Student: The target is the flagellar basal body rod protein FlgB from Deltaproteobacteria, or possibly one domain of it: MKTDFTVSVLAKAMNLRLQKHSAIASNLANADTPGFRPRSVSFEESLQQAVERRDTRQLGGLQARIEITDDGVPRLDGNSVSVDKQMAEMTENSTVYSATAEFLRRKLGMIKRVIE

The starting binder is a nanobody, numbered sequentially along its chain: EVQLVESGGGLVQPGGSLRLSCAASGFTVSRYGMAWFRQAPGKEREGVSGIFSLSGRTYYADSVKGRFTISSDNAKNTVYLQMNSLRPEDTAVYYCARGPVSLSLFSRPELYDYWGKGTLVTVSS

A model of the two together, with the target as the first chain:
């Protein structure tokens, strides 16, 4: 059975959003940890390239890039987490995840009706 | 329910400007990725520009960068496409579409679930 390319893209996008959520949650959990520097998860340009090329192999092997980045000027204890920025990113990421999940659910429902 | 109504199309001379509007109903535009597509006669529908207004992220096809600007007015639940320095190659029916919030996907029309009926833009001397 051949997996729909659109379904594969949406599923990959959701997986990448879960990884980003985990990083944001970790950053928030360490907002008071001396010396902690937040982790950033990026994947959107790589995902866009795989989608534009319709490259199933590139899509399947796509991984997020995880980097240590400061949210701003570090505090005296060396911690550079901005709770406000991390909360905003969490809200955005959750909104994107939920909308993508709804769209995937609708696509899978359409496929199920065709197969039966 | 979900409806997308485009307006603002018309005939314009090369070098001219037009502003397209996409009035949305049945959903809140800030919760979705919104995009403009266009289709010229005999060609496939192609992505022009996309926006996720919650984050302010915007995307443009290379052929329109620097000339077109996408924006939204969330209070009016409306997305706009300001088209400047128009060329004959921009002649097409322009469609507004709703899709996934991740705008890395904006150029793939199969990833959009609701579409407007389109508005014709003709660029000719």
């Amino acid at each position: 059975m051949k997996t729909d390319f659109t379904v594969s893209v949406l599923a990959k996008a959701m997986n990448l959003r879960l990884q980003k959520h985990s990083a944001i949650a970790s950053n928030l959990a360490n907002a008071d940890t001396p010396g902690f520097r937040p982790r950033s998860v990026s994947f959107e340009e790589s995902l866009q390239q795989a989608v534009e090329r319709r490259d199933t192999r590139q899509l399947g092997g796509l991984q997020a890039r995880i980097e240590i980045t400061d949210d701003g000027v570090p505090r005296l204890d060396g911690n550079s987490v901005s709770v406000d920025k991390q909360m905003a990113e969490m809200t955005e990421n959750s909104t994107v995840y939920s909308a993508t999940a709804e769209f995937l659910r609708r696509k899978l429902g359409m496929i199920k009706r065709v197969i039966e | 329910e979900v409806q997308l109504v485009e307006s603002g199309g018309g005939l314009v001379q090369p070098g001219g400007s037009l502003r397209l509007s996409c009035a949305a109903s049945g959903f809140t535009v800030s919760r979705y990725g919104m995009a403009w597509f266009r289709q010229a006669p005999g060609k496939e529908r192609e992505g022009v520009s996309g926006i996720f207004s919650l984050s302010g992220r915007t995307y443009y096809a290379d052929s329109v960068k620097g000339r077109f600007t996408i924006s939204s007015d969330n209070a009016k639940n409306t997305v706009y496409l300001q088209m400047n320095s128009l060329r004959p190659e921009d002649t097409a029916v322009y469609y507004c579409a709703r899709g996934p919030v991740s705008l890395s996907l904006f150029s793939r029309p199969e990833l959009y679930d609701y579409w407007g009926k389109g508005t014709l833009v003709t660029v000719s001397s």

Where does it sit?

Tutor: On a mostly helical surface. The target offers nonpolar side chains such as Val9, Leu10, Val51, Val96 and Phe103, alongside charged ones such as Glu44, Arg54, Glu92, Glu102 and Arg106. The nanobody's CDR3 loop makes most of the contacts, with help from CDR1 and CDR2. All structures and binding effects here are computed, not measured.

Student: Does p.Pro100Leu, in CDR3, do anything to binding at all?

Tutor: Not really, it's predicted to be neutral. The binder's proline rests against target Phe103, and leucine also reaches target Leu10 and Thr100. Elsewhere, binder Arg57 loses its salt bridge to target Glu92, so gains and losses may cancel. The starting design remains the baseline.

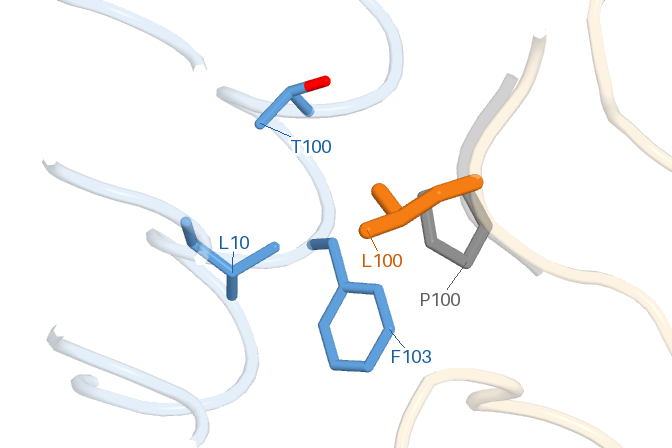
The p.Pro100Leu edit, with the old side chain in gray, the new one in orange, and target Leu10, Thr100 and Phe103 in blue. Here and below, any dashes link polar atoms that lie close in one sampled model; some don't hold up in repeat predictions, and the text doesn't count them.

Student: Up, down, or flat: binding after p.Val101Phe?

Tutor: Sharply up, in the prediction. Both side chains lie against target Val96, but the larger ring plausibly covers that nonpolar surface better. Nearby, binder Arg98 gains a salt bridge to target Glu102, and binder Pro100 and Leu111 pick up target Thr100 and Val9, respectively. The benefit may come partly from how the whole loop settles. This becomes the baseline.

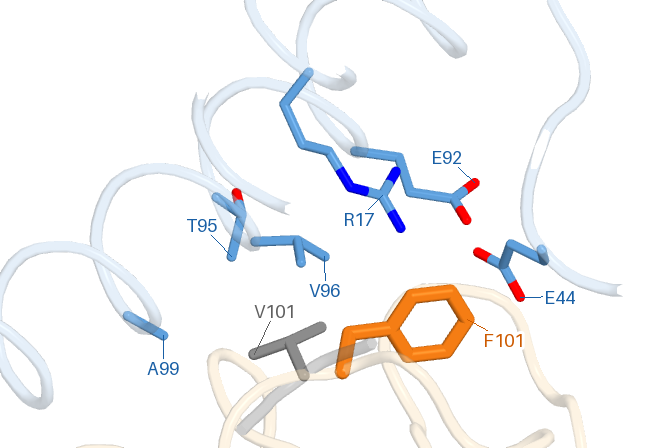
The p.Val101Phe edit with target Arg17, Glu44, Glu92, Thr95, Val96 and Ala99.

Student: Tell me whether p.Arg98Pro affects how the binder binds the target.

Tutor: It seems to: predicted binding weakens greatly. Arginine at the base of CDR3 pairs with target Glu102, whereas proline only grazes target Phe103. Proline removes the charge and restricts the backbone, and either could be costly. Arg98 stays.

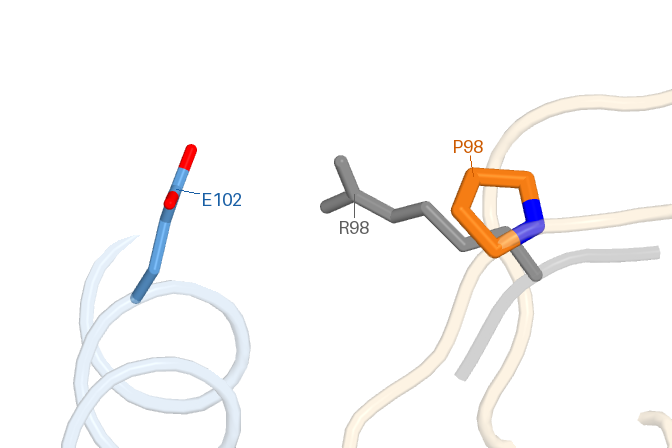
The p.Arg98Pro edit with target Glu102.

Student: Give me a call on p.Ser104Pro/p.Asp113Glu: keep, cut, or indifferent?

Tutor: Keep; modelled binding improves, and this is the new baseline. The binder's Ser104 has a backbone hydrogen bond to target Gln48, while Pro104 makes no lasting contact. Instead, binder Leu105 takes up a backbone bond to Gln48, and binder Phe106 settles against target Leu47 and Gln48. Glu113 keeps the aspartate's contact with target Phe103, but here loses its bonds to target Arg106 and approaches the like-charged target Glu102. A reshaped loop might explain the gain, though neither edit can be credited separately.

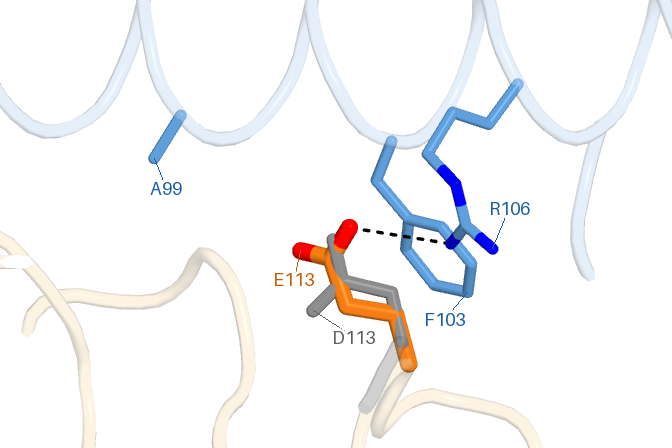
The p.Asp113Glu edit with target Ala99, Phe103 and Arg106.

Student: Does p.Arg108Ile change binding at all?

Tutor: Yes, it's predicted to weaken it severely. The binder's arginine lies against target Val51 and Arg54, despite sharing the latter's charge. Isoleucine touches target Val9 and Val51, but the pose shifts, and binder Tyr32 loses its hydrogen bond to target Glu102. A branched, nonpolar residue here may pull the loop out of place. The baseline stands.

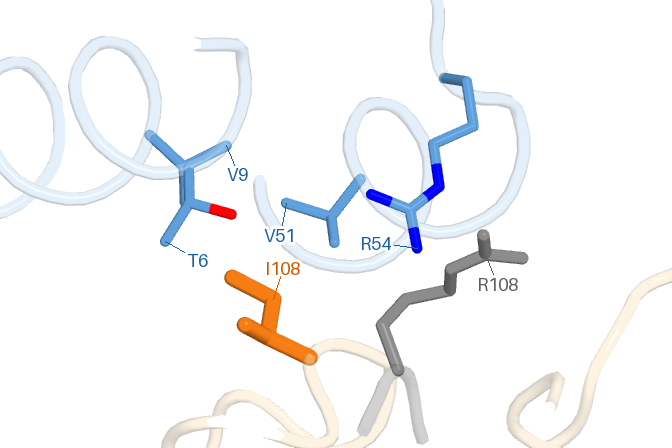
The p.Arg108Ile edit with target Thr6, Val9, Val51 and Arg54.

Student: Is binding up, down, or flat after p.Leu111Lys?

Tutor: Far down, as computed. The binder's leucine nestles among target Thr6, Val9 and Val51. With lysine, the model cannot place the binder reliably, so there are no new contacts to trust. Burying a charge in that largely nonpolar patch is the likely problem. Leu111 stays.

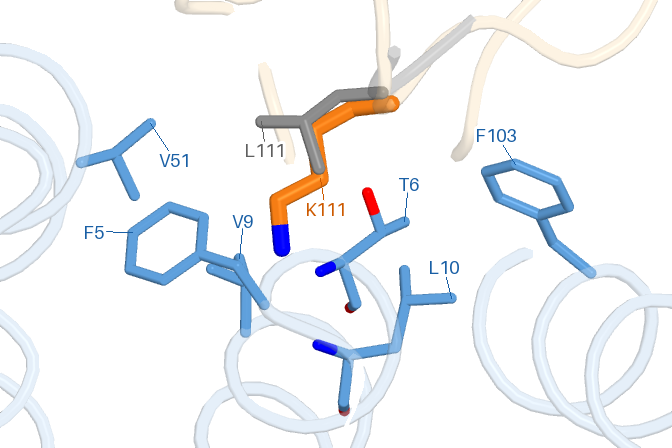
The p.Leu111Lys variant laid onto the baseline's pose, with target Phe5, Thr6, Val9, Leu10, Val51 and Phe103.

Student: Tell me whether p.Phe106Thr affects binding.

Tutor: It seems to: expected binding drops steeply. The binder's ring covers target Leu47, Gln48 and Val51, while threonine, probably too small to span them, holds no stable contact. The salt bridge from binder Arg98 to target Glu102 also disappears. The edit is dropped.

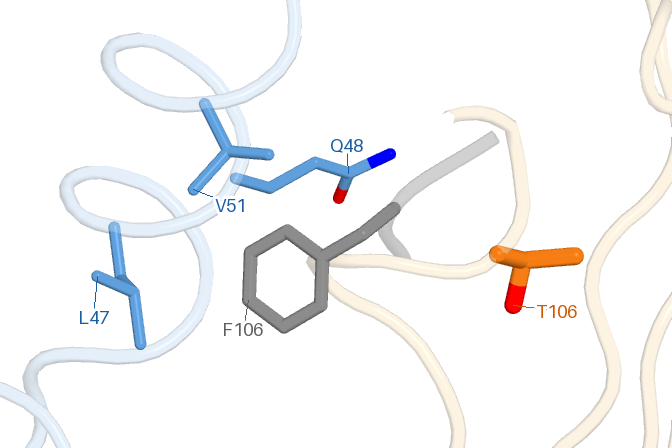
The p.Phe106Thr edit with target Leu47, Gln48 and Val51.

Student: What's your call on p.Arg57Trp: keep, cut, or indifferent?

Tutor: Cut; predicted binding is much worse. This CDR2 arginine forms a salt bridge with target Glu92, and the tryptophan variant has no dependable pose. A bulky neutral ring presumably suits this acidic spot poorly.

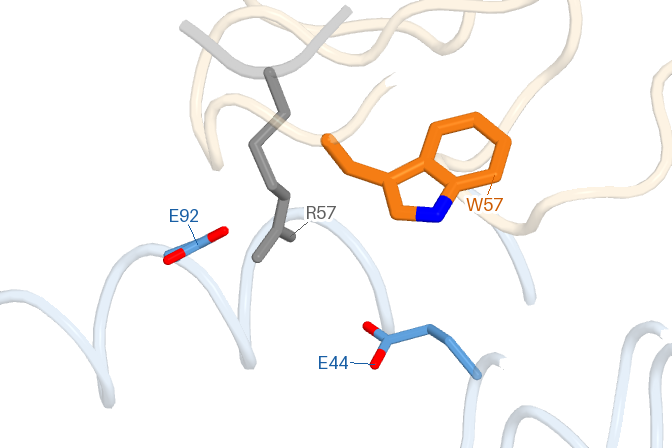
The p.Arg57Trp edit with target Glu44 and Glu92.

Student: Does p.Leu111Asn do anything to binding?

Tutor: Yes, it weakens it greatly in the model. Leucine's fit against target Thr6, Val9 and Val51 again gives way to an uncertain pose. Asparagine is neutral, so charge alone cannot explain both replacements. The position appears to need a hydrophobic side chain, and the baseline keeps leucine.

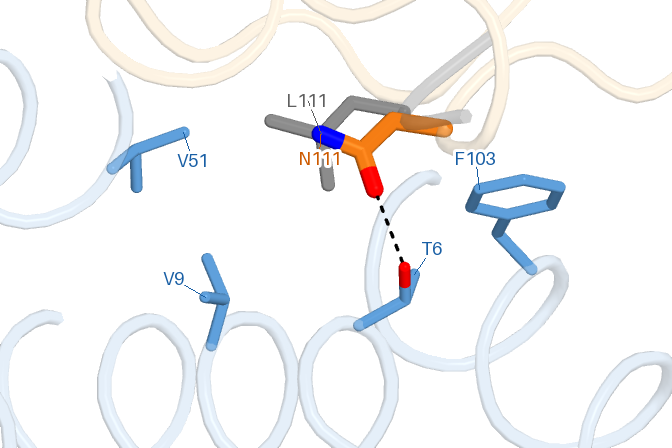
The p.Leu111Asn edit with target Thr6, Val9, Val51 and Phe103.

Student: Up, down, or flat with p.Leu103Met?

Tutor: Up, by prediction. The binder's leucine has no consistent partner, while methionine lies against target Glu44 and Leu47, perhaps because an unbranched, flexible chain reaches them more easily. The loop's contacts also rearrange: binder Pro104 meets target Gln48 and binder Leu105 meets target Val51, while binder Phe106 leaves Leu47 and Gln48. This variant becomes the baseline.

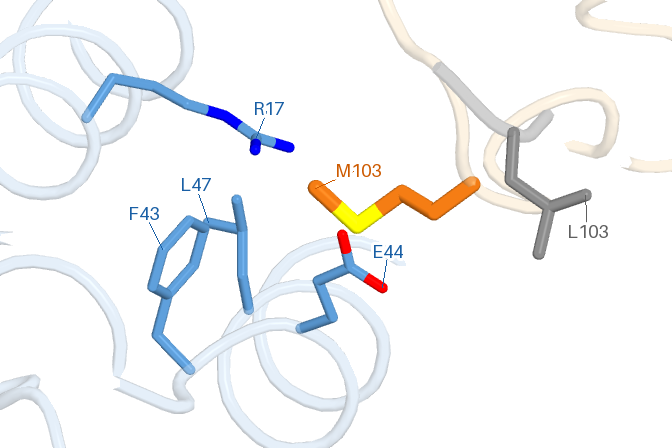
The p.Leu103Met edit with target Arg17, Phe43, Glu44 and Leu47.

Student: Tell me whether p.Tyr114Asn affects the interaction.

Tutor: It seems to: modelled binding weakens. The tyrosine at the end of CDR3 both leans on target Arg106 and hydrogen-bonds to it. Asparagine is polar too, but seems too short to do either. New hydrogen bonds elsewhere in the loop don't make up the difference, so Tyr114 stays.

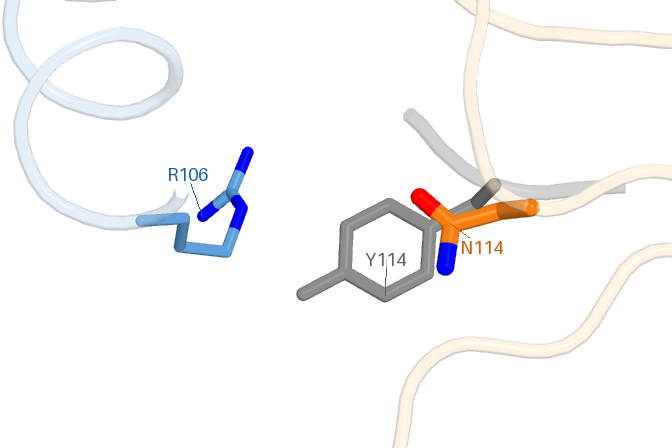
The p.Tyr114Asn edit with target Arg106.

Student: Keep, cut, or indifferent on p.Pro100Trp/p.Glu113Met?

Tutor: Cut; computed binding worsens sharply. Tryptophan keeps proline's contacts with target Ala99, Thr100 and Phe103 and extends to target Val9, Leu10 and Ala13. However, binder Phe101 loses Leu10 and binder Leu111 loses Val9, as though crowded out. Methionine still touches target Phe103, but gives up the salt bridge to target Arg106 that Glu113 makes in the current baseline. Either edit, or both, could be responsible.

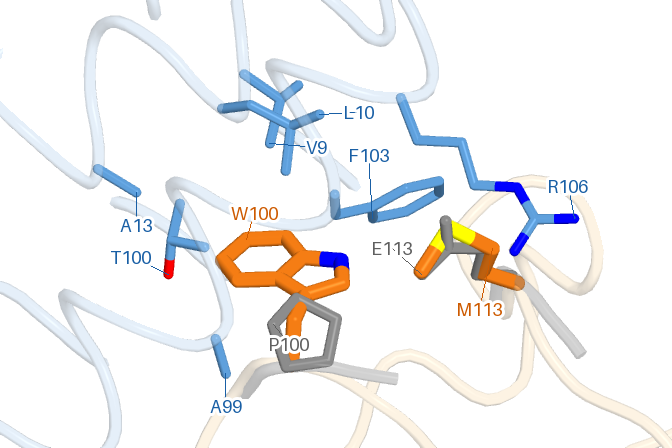
The p.Pro100Trp/p.Glu113Met edits with target Val9, Leu10, Ala13, Ala99, Thr100, Phe103 and Arg106.

Student: Does p.Met103Lys do anything to binding at all?

Tutor: Not really, the prediction is about level. Methionine's packing against target Glu44 and Leu47 gives way to lysine brushing target Glu44 and Gln48. New contacts from binder Leu105 and Phe106 to target Glu52 may compensate. Methionine's particular contacts thus look dispensable, and what both residues offer over leucine may be a long, unbranched chain. The baseline keeps Met103.

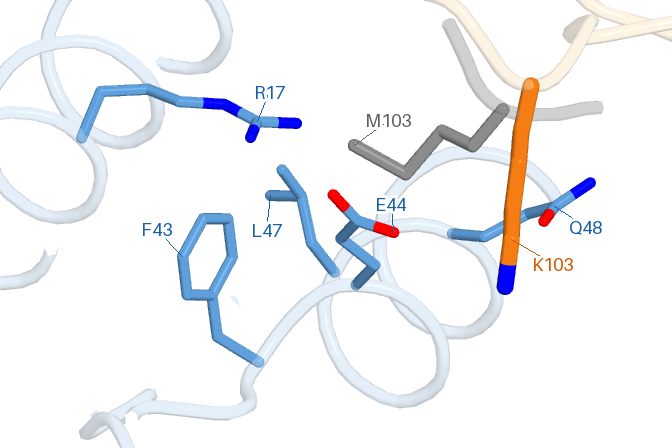
The p.Met103Lys edit with target Arg17, Phe43, Glu44, Leu47 and Gln48.

Student: Up, down, or flat: binding after p.Pro100Ile/p.Ser107Arg?

Tutor: Down a long way, in the model. Isoleucine adds target Leu10 to proline's contacts, and arginine rests against target Glu52, which serine only skims. Yet binder Arg98 loses its salt bridge to target Glu102. That loss may matter, but the two edits can't be separated, and neither is carried forward.

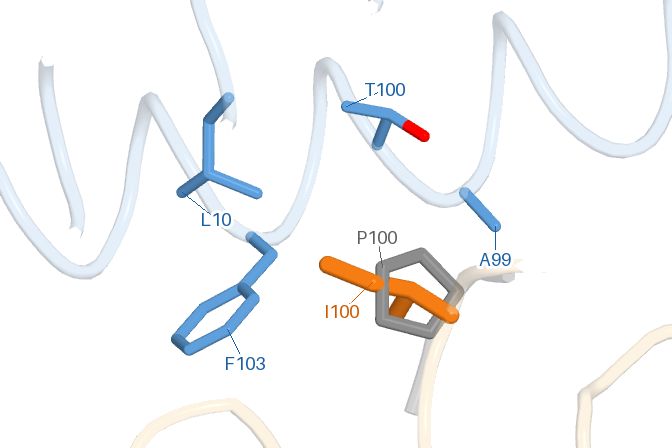
The p.Pro100Ile edit with target Leu10, Ala99, Thr100 and Phe103.

Student: Tell me whether p.Arg108Asn affects how the binder binds.

Tutor: It doesn't appear to, going by the prediction. In this baseline, the binder's arginine hydrogen-bonds to the backbone of target Val51 and Glu52 and lies beside target Arg54. Asparagine keeps only the packing on Val51, but also removes the repulsion with Arg54. So arginine seems inessential, and isoleucine's penalty more likely reflects its own shape or hydrophobicity. The baseline is unchanged.

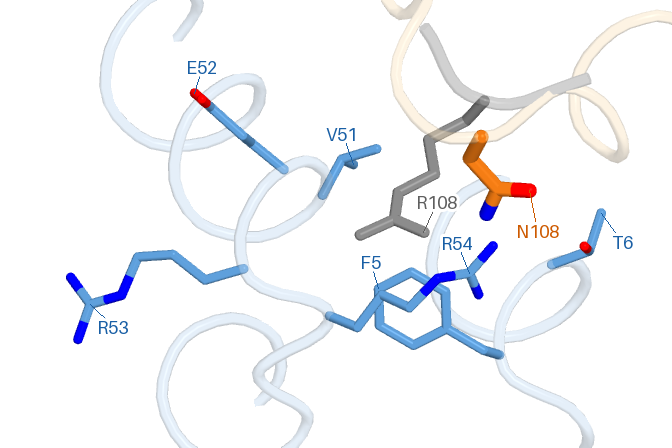
The p.Arg108Asn edit with target Phe5, Thr6, Val51, Glu52, Arg53 and Arg54.

Student: And your call on p.Pro100Phe: keep, cut, or indifferent?

Tutor: Cut; predicted binding falls heavily. Phenylalanine retains target Ala99, Thr100 and Phe103 and adds target Leu10, so the contacts don't explain the drop. Since leucine is tolerated in the starting design, proline isn't strictly required, but an aromatic ring may be too bulky for this loop.

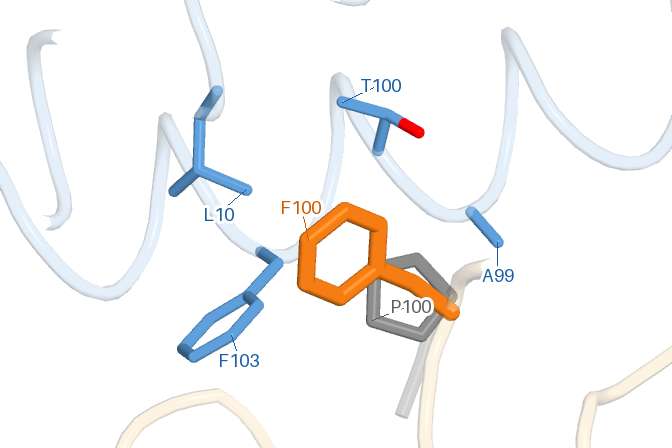
The p.Pro100Phe edit with target Leu10, Ala99, Thr100 and Phe103.

Student: Which design comes out best overall?

Tutor: The one carrying p.Val101Phe/p.Leu103Met/p.Ser104Pro/p.Asp113Glu. Its interface is modelled with confidence, and it is predicted to bind far better than the starting design. Its sequence is: EVQLVESGGGLVQPGGSLRLSCAASGFTVSRYGMAWFRQAPGKEREGVSGIFSLSGRTYYADSVKGRFTISSDNAKNTVYLQMNSLRPEDTAVYYCARGPFSMPLFSRPELYEYWGKGTLVTVSS

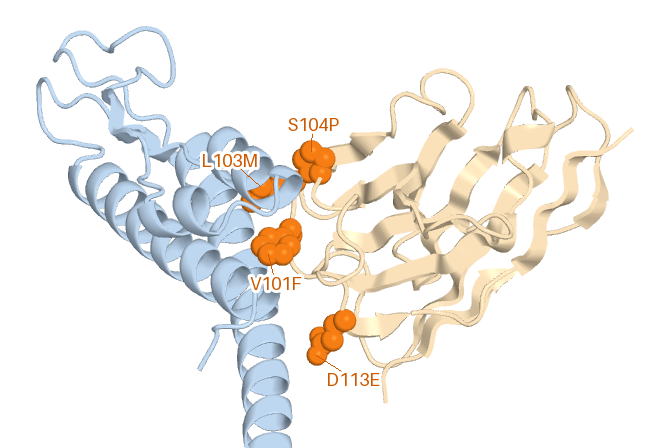
The final complex, with the target in pale blue, the binder in pale orange, and the side chains that differ from the start as orange spheres.

Student: So what does this target want from a binder?

Tutor: The predictions favor a hydrophobic CDR3 surface with well-placed charges around it. Binder position 101 prefers phenylalanine to valine, and in the final design its ring lies against target Leu10 and Ala13. Binder Leu111 supplies nonpolar packing on target Thr6 and Val9. Binder Phe106 does far better than threonine, though that comparison precedes the rearrangement of its contacts. At binder position 103, a flexible methionine or lysine serves, and Pro104 and Glu113 are favored as a pair.

Around these, the predictions favor binder Arg57 facing target Glu44 and Glu92, binder Arg98 facing target Glu102, and binder Tyr114 against target Arg106. On the binder, they argue against polar residues at 111, aromatic bulk at 100, isoleucine at 108, and giving up either of those arginines for the neutral residues tried. Touching more of the target is not enough: at binder position 100, every replacement reaches further, and none of those variants improves predicted binding.